# A helical minibinder on a Paraburkholderia phage tail protein

The binder covers a patch of short strands and loops on a phage tail protein from Paraburkholderia. Small and aliphatic side chains make up much of this surface, alongside a tyrosine, a glutamate and glutamines.

Target sequence: MALKKEILIAAVGAPATIHRVDSVTINKLGNTTVANISSFYSTSALSQGLQPLAQISMPLEGLPAKGQDAWEFAEAALAAAAPDGETVEAVIGQQGVDRYIFASAEILDL

Starting binder, 64 residues: SEREAFRRVFRIAADYLRAQGASRDEVRETLSELKPYLIPDDGEDDADARALFYQVMDEVLAAQ

Modelled complex:
């Protein structure tokens, strides 16, 4: 499963289009979930095992609900729309990654 | 096509880097570093992809 969204990776000046959640870490004590994402140029780059253009650690709000798949929780939280009035530029720069960088991404069953 | 995909990525990257103040030589150097993210680079079976990569890069930079 992967997220599809074109995001410019400023460090290399190139777009990443396919983003794979590599791990989901759930901290019940801290009431937090962290997704680790590898961002690839294309589906072909991902399937061939090429180098990801970026690797992102994204803290998410809360925990999966009882019975909810952790991968589904993470992907839905990542793809969620940004809060009203926020505009999120699809660029990952050197100053960190916007929480809503993946907003409205298409979720693919890869 | 792979050619059109390279053309697109190089135009996006070049436009972004030039807007940040990079010279043409700096853009070429940065685009060359993209190779391991875009194509396999581990043998003679990849020679056609490598040749196309640099050919399209040169085409895009010449058009700027």
């Amino acid at each position: 499963m992967a997220l599809k969204k074109e995001i410019l990776i400023a460090a290399v000046g190139a777009p990443a289009t396919i983003h794979r959640v590599d791990s989901v870490t759930i901290n019940k004590l801290g009431n937090t979930t962290v997704a680790n994402i590898s961002s690839f140029y294309s589906t072909s780059a991902l399937s061939q095992g090429l180098q990801p253009l970026a690797q992102i650690s994204m803290p998410l709000e809360g925990l999966p609900a009882k019975g909810q798949d952790a991968w589904e929780f993470a992907e839905a939280a990542l793809a969620a729309a940004a809060p009203d009035g926020e505009t999120v530029e699809a660029v990952i720069g050197q100053q960190g990654v916007d929480r809503y960088i993946f907003a409205s991404a298409e979720i693919l069953d890869l | 096509s792979e050619r059109e995909a390279f053309r697109r990525v190089f135009r996006i990257a070049a436009d972004y880097l030039r807007a940040q103040g990079a010279s043409r030589d700096e853009v070429r150097e940065t685009l060359s570093e993209l190779k391991p993210y875009l194509i396999p680079d581990d043998g003679e079976d990849d020679a056609d992809a490598r040749a196309l990569f640099y050919q399209v890069m040169d085409e895009v930079l010449a058009a700027q």

All structures and changes in binding described here come from computation, and none has been measured. Each trial mutates the working design, the best binder so far.

## Helix 1, helix 2 and the adjoining loop

Trial 1 makes p.Arg8Glu and p.Tyr16Met in helix 1, where Arg8 forms a salt bridge with target Glu6 and Tyr16 rests on target Leu8, Ala10 and Gly13. Predicted binding is reduced, and no reliable bound arrangement emerges. Charge repulsion or loss of the aromatic ring could be responsible.

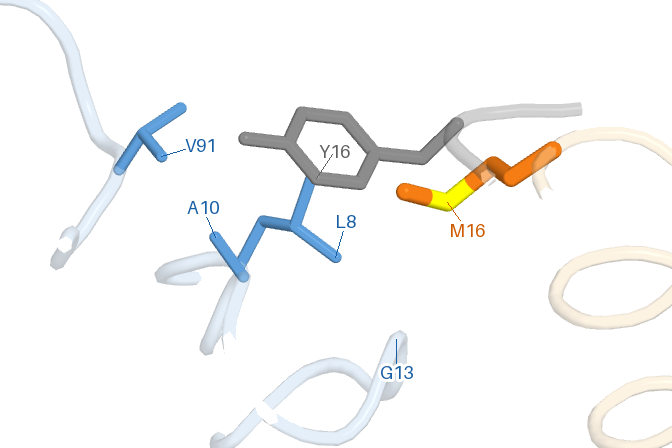
p.Tyr16Met beside target Leu8, Ala10 and Gly13, with the old side chain gray, the new one orange and target residues blue. These views use one predicted model apiece and draw its polar contacts as dashes; the text goes by what most predictions agree on, which may be fewer bonds.

Trial 2 combines p.Pro36His with p.Pro40Tyr. Pro36, in helix 2, grazes target Leu50 and Gln51, while Pro40, in the following loop, sits against target Gln48 and Leu50. The predicted effect is negative, and the binder's position becomes uncertain. The loop may depend on proline's rigidity.

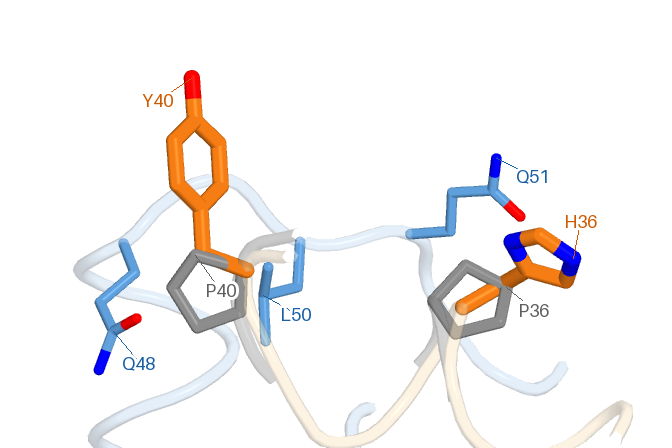
p.Pro40Tyr and p.Pro36His near target Gln48, Leu50 and Gln51.

In trial 3, p.Pro36Arg accompanies p.Ala13Glu in helix 1. Ala13 lies against target Gly13, their backbones hydrogen-bonded. Predicted binding is reduced, with no dependable model of the complex. So close an approach may leave little room for glutamate.

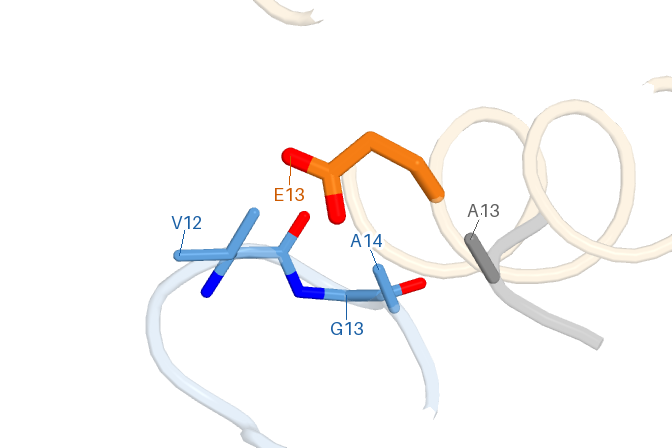
p.Ala13Glu beside target Val12, Gly13 and Ala14.

Trial 4 pairs p.Pro40Val with p.Tyr37Asn, replacing a helix 2 ring that covers target Gln51, Pro52 and Leu53. The predicted effect is negative and the contacts are unresolved. Asparagine probably cannot cover the same surface, though the loop has also changed.

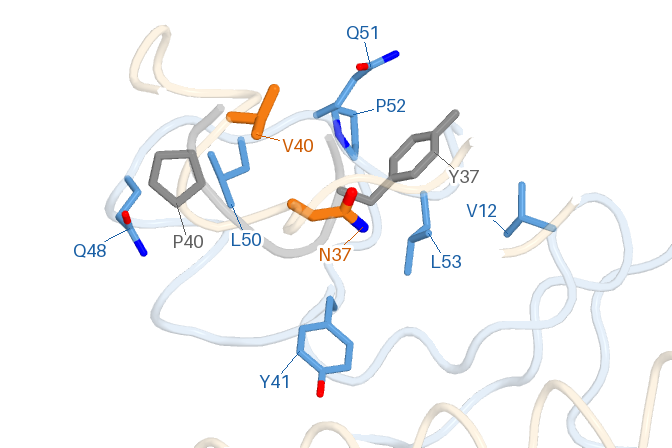
p.Tyr37Asn and p.Pro40Val, overlaid on the earlier pose, near target Gln48 and Leu50 to Leu53.

Trial 5 introduces p.Leu34Phe and p.Pro36Tyr in helix 2, where Leu34 meets target Val12 and Ala14. Predicted binding is reduced, without a trustworthy placement. The added rings may fit poorly.

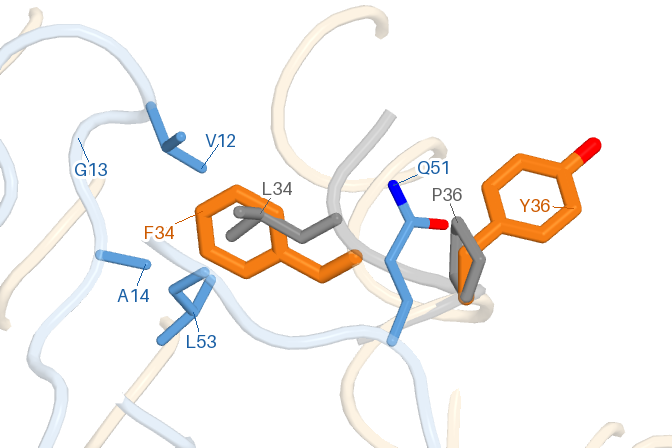
p.Leu34Phe and p.Pro36Tyr near target Val12, Ala14 and Gln51.

Trial 6 replaces both prolines bordering target Leu50, through p.Pro36Thr and p.Pro40Glu. The predicted effect is negative, and the interface is ill defined. Every substitution of Pro40 so far has fared poorly, suggesting a role for its ring, but each has had a partner.

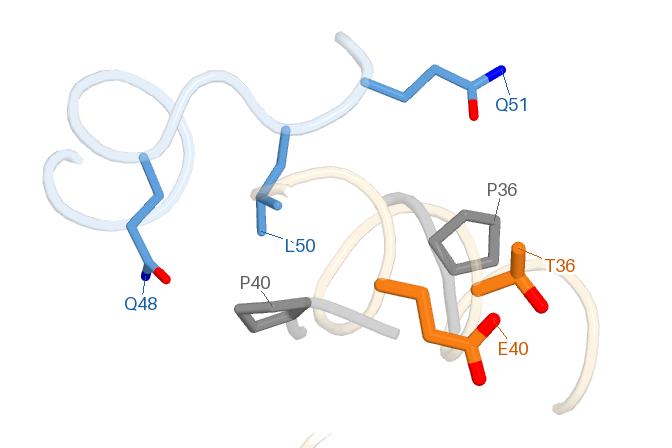
p.Pro40Glu and p.Pro36Thr, overlaid on the earlier pose, near target Gln48, Leu50 and Gln51.

With p.Arg8Asp and p.Pro36Glu, trial 7 puts acids at the salt bridge and beside target Gln51. Predicted binding is reduced and the binder cannot be placed reliably. As in trial 1, repulsion from target Glu6 is plausible. The starting binder remains the working design.

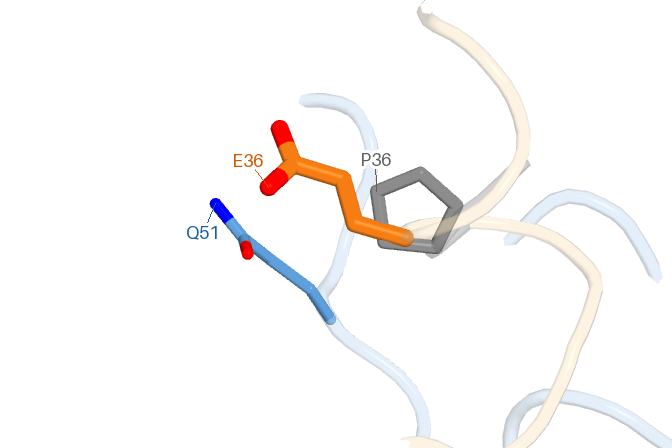
p.Pro36Glu beside target Gln51.

## Target Tyr41 and its surroundings

Trial 8 makes p.Asp15Arg, at a helix 1 position without lasting target contact, and p.Leu38Met, where helix 2 leans on target Tyr41. Predicted binding is improved, and both mutations are carried forward. Met38 still meets Tyr41, Arg15 gains no steady partner, and binder Ala5 loses its backbone hydrogen bond to Tyr41. Flexible methionine may suit the ring, but the contacts do not explain the gain.

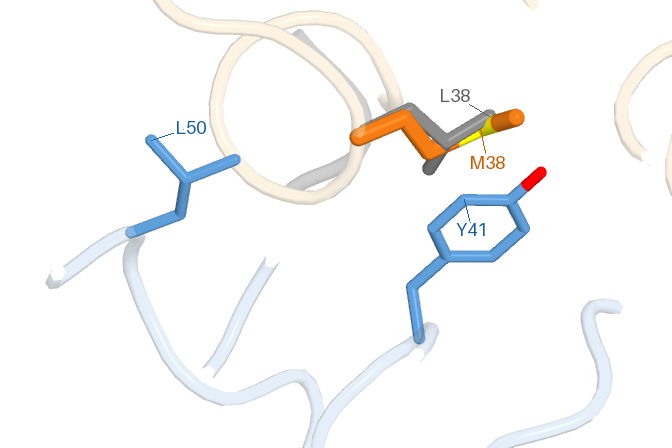
p.Leu38Met beside target Tyr41 and Leu50.

In trial 9, p.Leu34Trp and p.Tyr37Trp enlarge the residues facing target Val12 and Ala14, and Gln51 to Leu53, respectively. The predicted effect is strongly negative, with no credible complex. The bulky indoles may hold helix 2 off the surface.

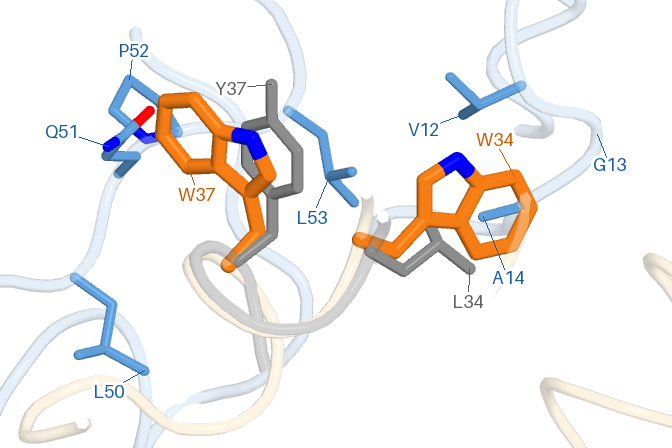
p.Tyr37Trp and p.Leu34Trp, overlaid on the earlier pose, near target Val12, Ala14 and Gln51 to Leu53.

Trial 10 applies p.Ala13Trp opposite target Gly13 and p.Tyr37Ile over target Pro52 and its neighbors. Predicted binding is greatly reduced, and the arrangement is uncertain. Tryptophan may obstruct the backbone contact, while isoleucine lacks tyrosine's flat face.

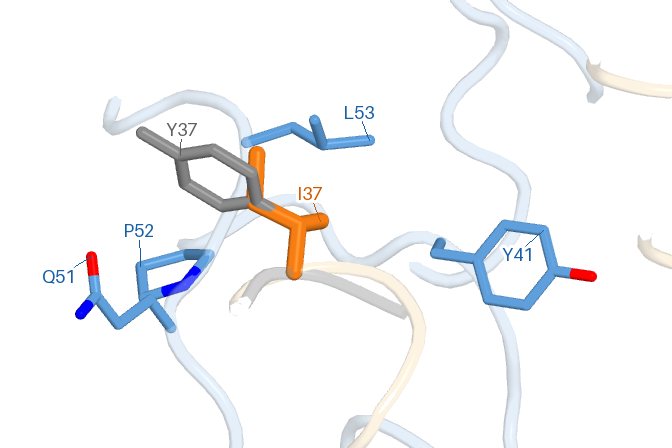
p.Tyr37Ile, overlaid on the earlier pose, near target Tyr41 and Gln51 to Leu53.

Trial 11 joins p.Met38Trp, against target Tyr41, with p.Ile39Leu, at a loop residue that only brushes target Leu50. A large negative effect is predicted, and no firm contacts can be assigned. Crowding by tryptophan seems likelier than harm from leucine, although neither is tested alone.

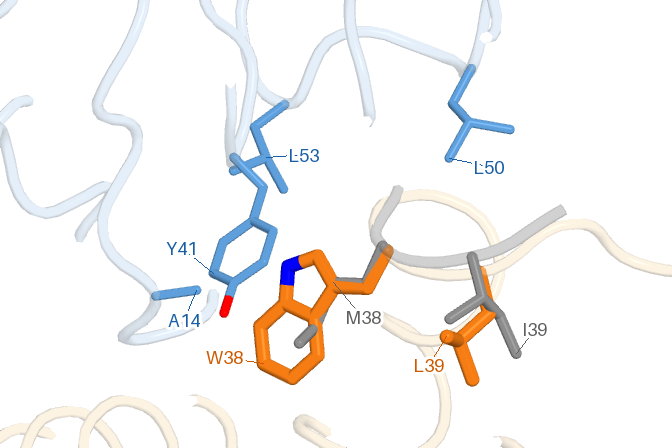
p.Met38Trp and p.Ile39Leu near target Ala14, Tyr41, Leu50 and Leu53.

Trial 12 makes p.Ala5Gly and p.Asp46Ala. Ala5, in helix 1, now only skims target Tyr41, and Asp46, in helix 3, has no regular target contact. The predicted effect is positive, so both enter the working design. The backbones of Gly5 and binder Phe6 hydrogen-bond to Tyr41, while Ala46 stays out of the interface. Removing the methyl group may let the helix approach more closely, though a contribution from Ala46 cannot be excluded.

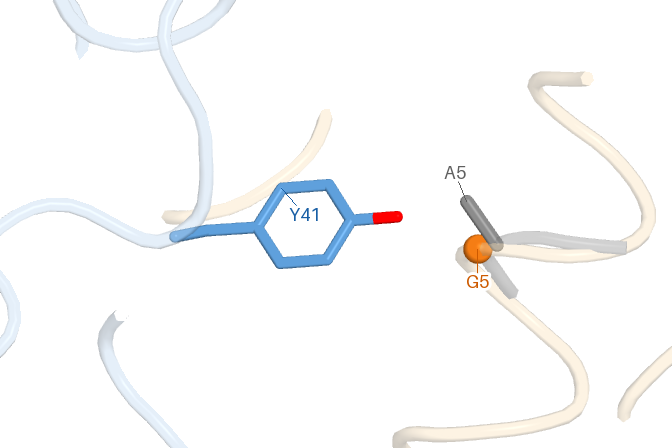
p.Ala5Gly beside target Tyr41.

## The target segment from Leu8 to Pro15

Trial 13 combines p.Ala13Pro, at the backbone bond to target Gly13, with p.Pro36Thr, near target Leu50 and Gln51. Predicted binding is sharply reduced and the placement is unreliable. Proline lacks an amide hydrogen and could distort helix 1. Like glutamate and tryptophan, it may also fit this close contact poorly.

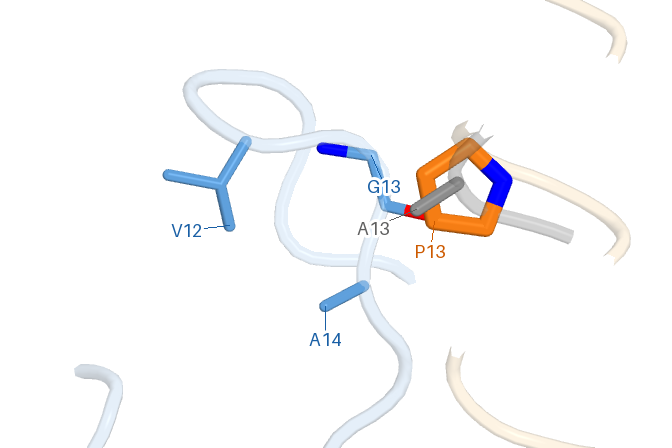
p.Ala13Pro, overlaid on the earlier pose, near target Val12, Gly13 and Ala14.

Trial 14 tests p.Tyr16Phe and p.Pro36Met. Besides its packing, Tyr16 now hydrogen-bonds to the backbone of target Ala10, and Pro36 remains marginal. The predicted effect is negative. Phe16 keeps the packing but loses that bond, Met36 stays marginal, and binder Phe6 loses its hold on target Tyr41. The hydroxyl, also missing from methionine in trial 1, probably helps anchor the helix.

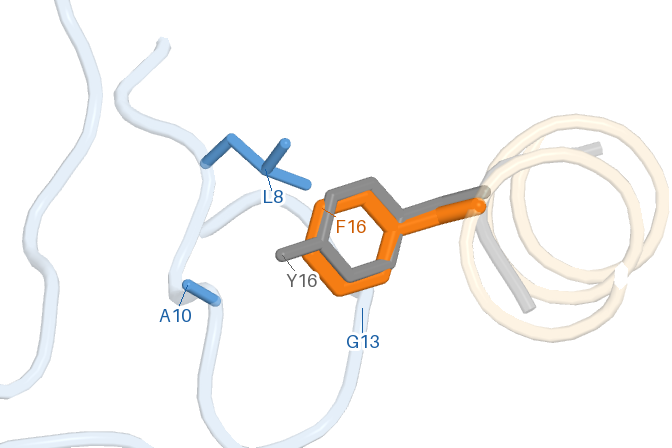
p.Tyr16Phe beside target Leu8, Ala10 and Gly13.

Trial 15 brings p.Val9Thr and p.Leu17Trp to helix 1. Val9 touches target Pro15 and Tyr41, whereas Leu17 has no stable contact. Predicted binding is greatly improved, and both are retained. Thr9, shaped much like valine, keeps the same partners. Trp17 lies against target Val12 and hydrogen-bonds to its backbone. An indole offers both a broad nonpolar face and a donor, which may explain the gain, though the mutations are not separated.

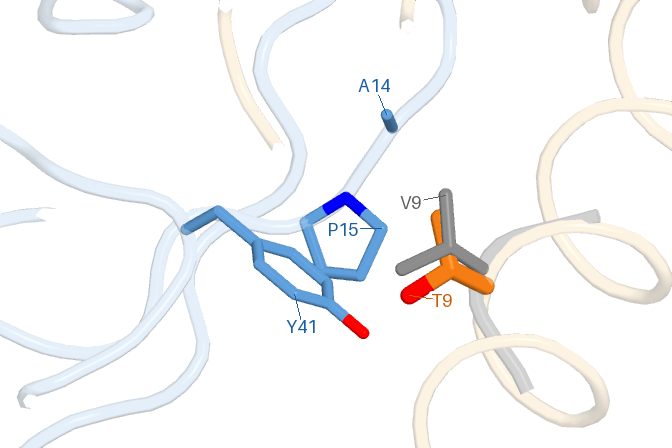
p.Val9Thr beside target Ala14, Pro15 and Tyr41.

Trial 16 makes p.Ile12Leu, against target Pro15, and p.Leu34Phe, against target Val12 and Ala14. The predicted effect is strongly negative. Leu12 hardly reaches Pro15, while Phe34 keeps its partners. Binder Thr9 gains a hydrogen bond to target Tyr41, but Phe6 loses its own. Poorer packing at Pro15 may matter, as may bulk at position 34, where every aromatic variant has fared worse.

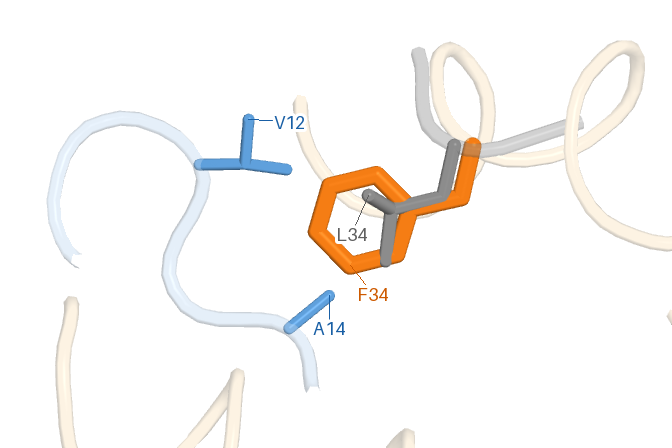
p.Leu34Phe beside target Val12 and Ala14.

## The margins of helix 2

In trial 17, p.Arg24Ser and p.Ser32Thr alter residues without persistent target contacts. Predicted binding is essentially unchanged, and the working design stands. Neither replacement engages the target, which probably explains the indifference.

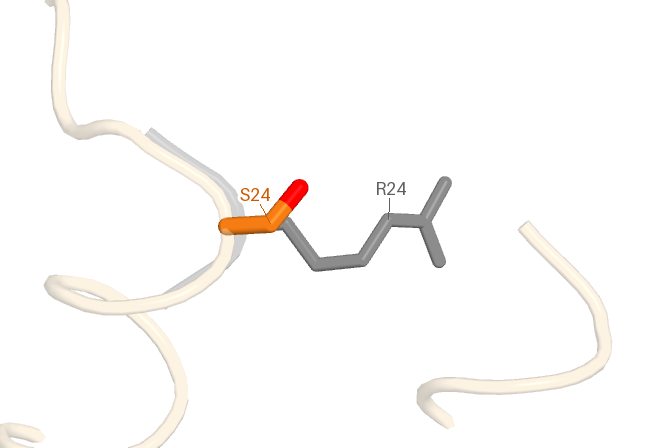
p.Arg24Ser, with no target residue close enough to be drawn.

Trial 18 pairs p.Glu29Gln, at another position without steady contact, with p.Pro36Gln, at the edge of target Leu50 and Gln51. Again predicted binding is about unchanged, and neither is kept. Both glutamines keep their predecessors' roles, although binder Trp17 adds contact with target Gly13, and Tyr37 with target Val12. Proline therefore seems dispensable at position 36, so earlier losses may owe more to the accompanying mutations.

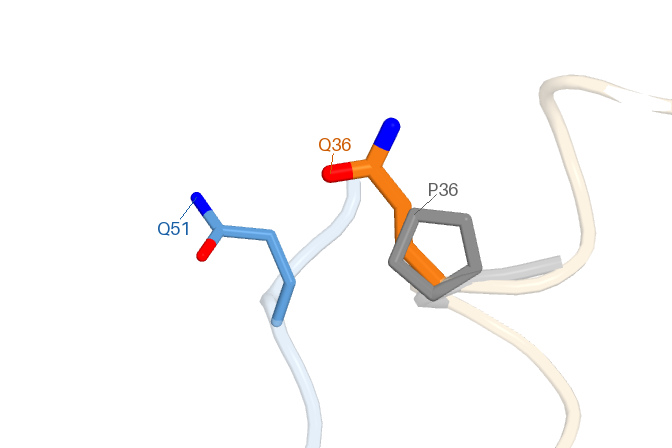
p.Pro36Gln beside target Gln51.

## The interface as a whole

The best design comes from trial 15 and carries p.Ala5Gly, p.Val9Thr, p.Asp15Arg, p.Leu17Trp, p.Leu38Met and p.Asp46Ala. Its predicted binding is greatly improved over the start, and its interface is modelled with confidence.

Final binder: SEREGFRRTFRIAARYWRAQGASRDEVRETLSELKPYMIPDDGEDAADARALFYQVMDEVLAAQ

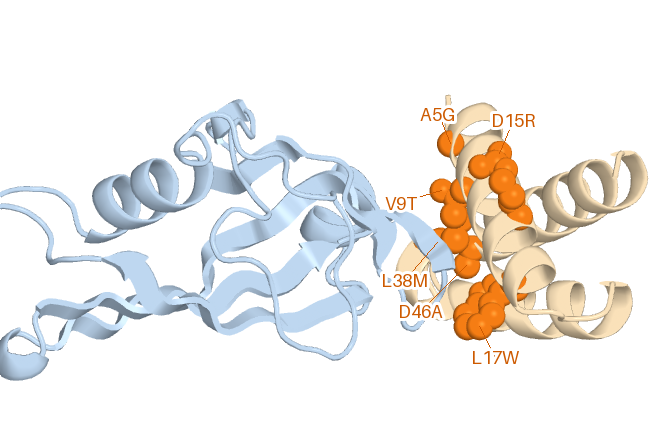
The final complex, with the target pale blue, the binder pale orange and side chains that differ from the start as orange spheres.

Because mutations come in pairs, preferences at single positions remain inferences. On helix 1, the predictions favor Arg8 opposite target Glu6, a branched Ile12 on target Pro15, and Tyr16 and Trp17, whose rings both pack and hydrogen-bond to the target backbone at Ala10 and Val12. Around target Tyr41 they favor a minimal Gly5 and the backbone bond from Phe6, with compact Thr9 and flexible Met38. On helix 2 and its loop, they favor aliphatic Leu34 against target Val12 and Ala14, Tyr37 across target Gln51 to Leu53, and Pro40 by target Gln48.

Binder positions 24, 29, 32 and 36 appear to allow some variation. The predictions disfavor acids at position 8, large residues or proline at 13, loss of the hydroxyl at 16, aromatic bulk at 34 and 38, and the replacements tried for Ile12, Tyr37 and Pro40.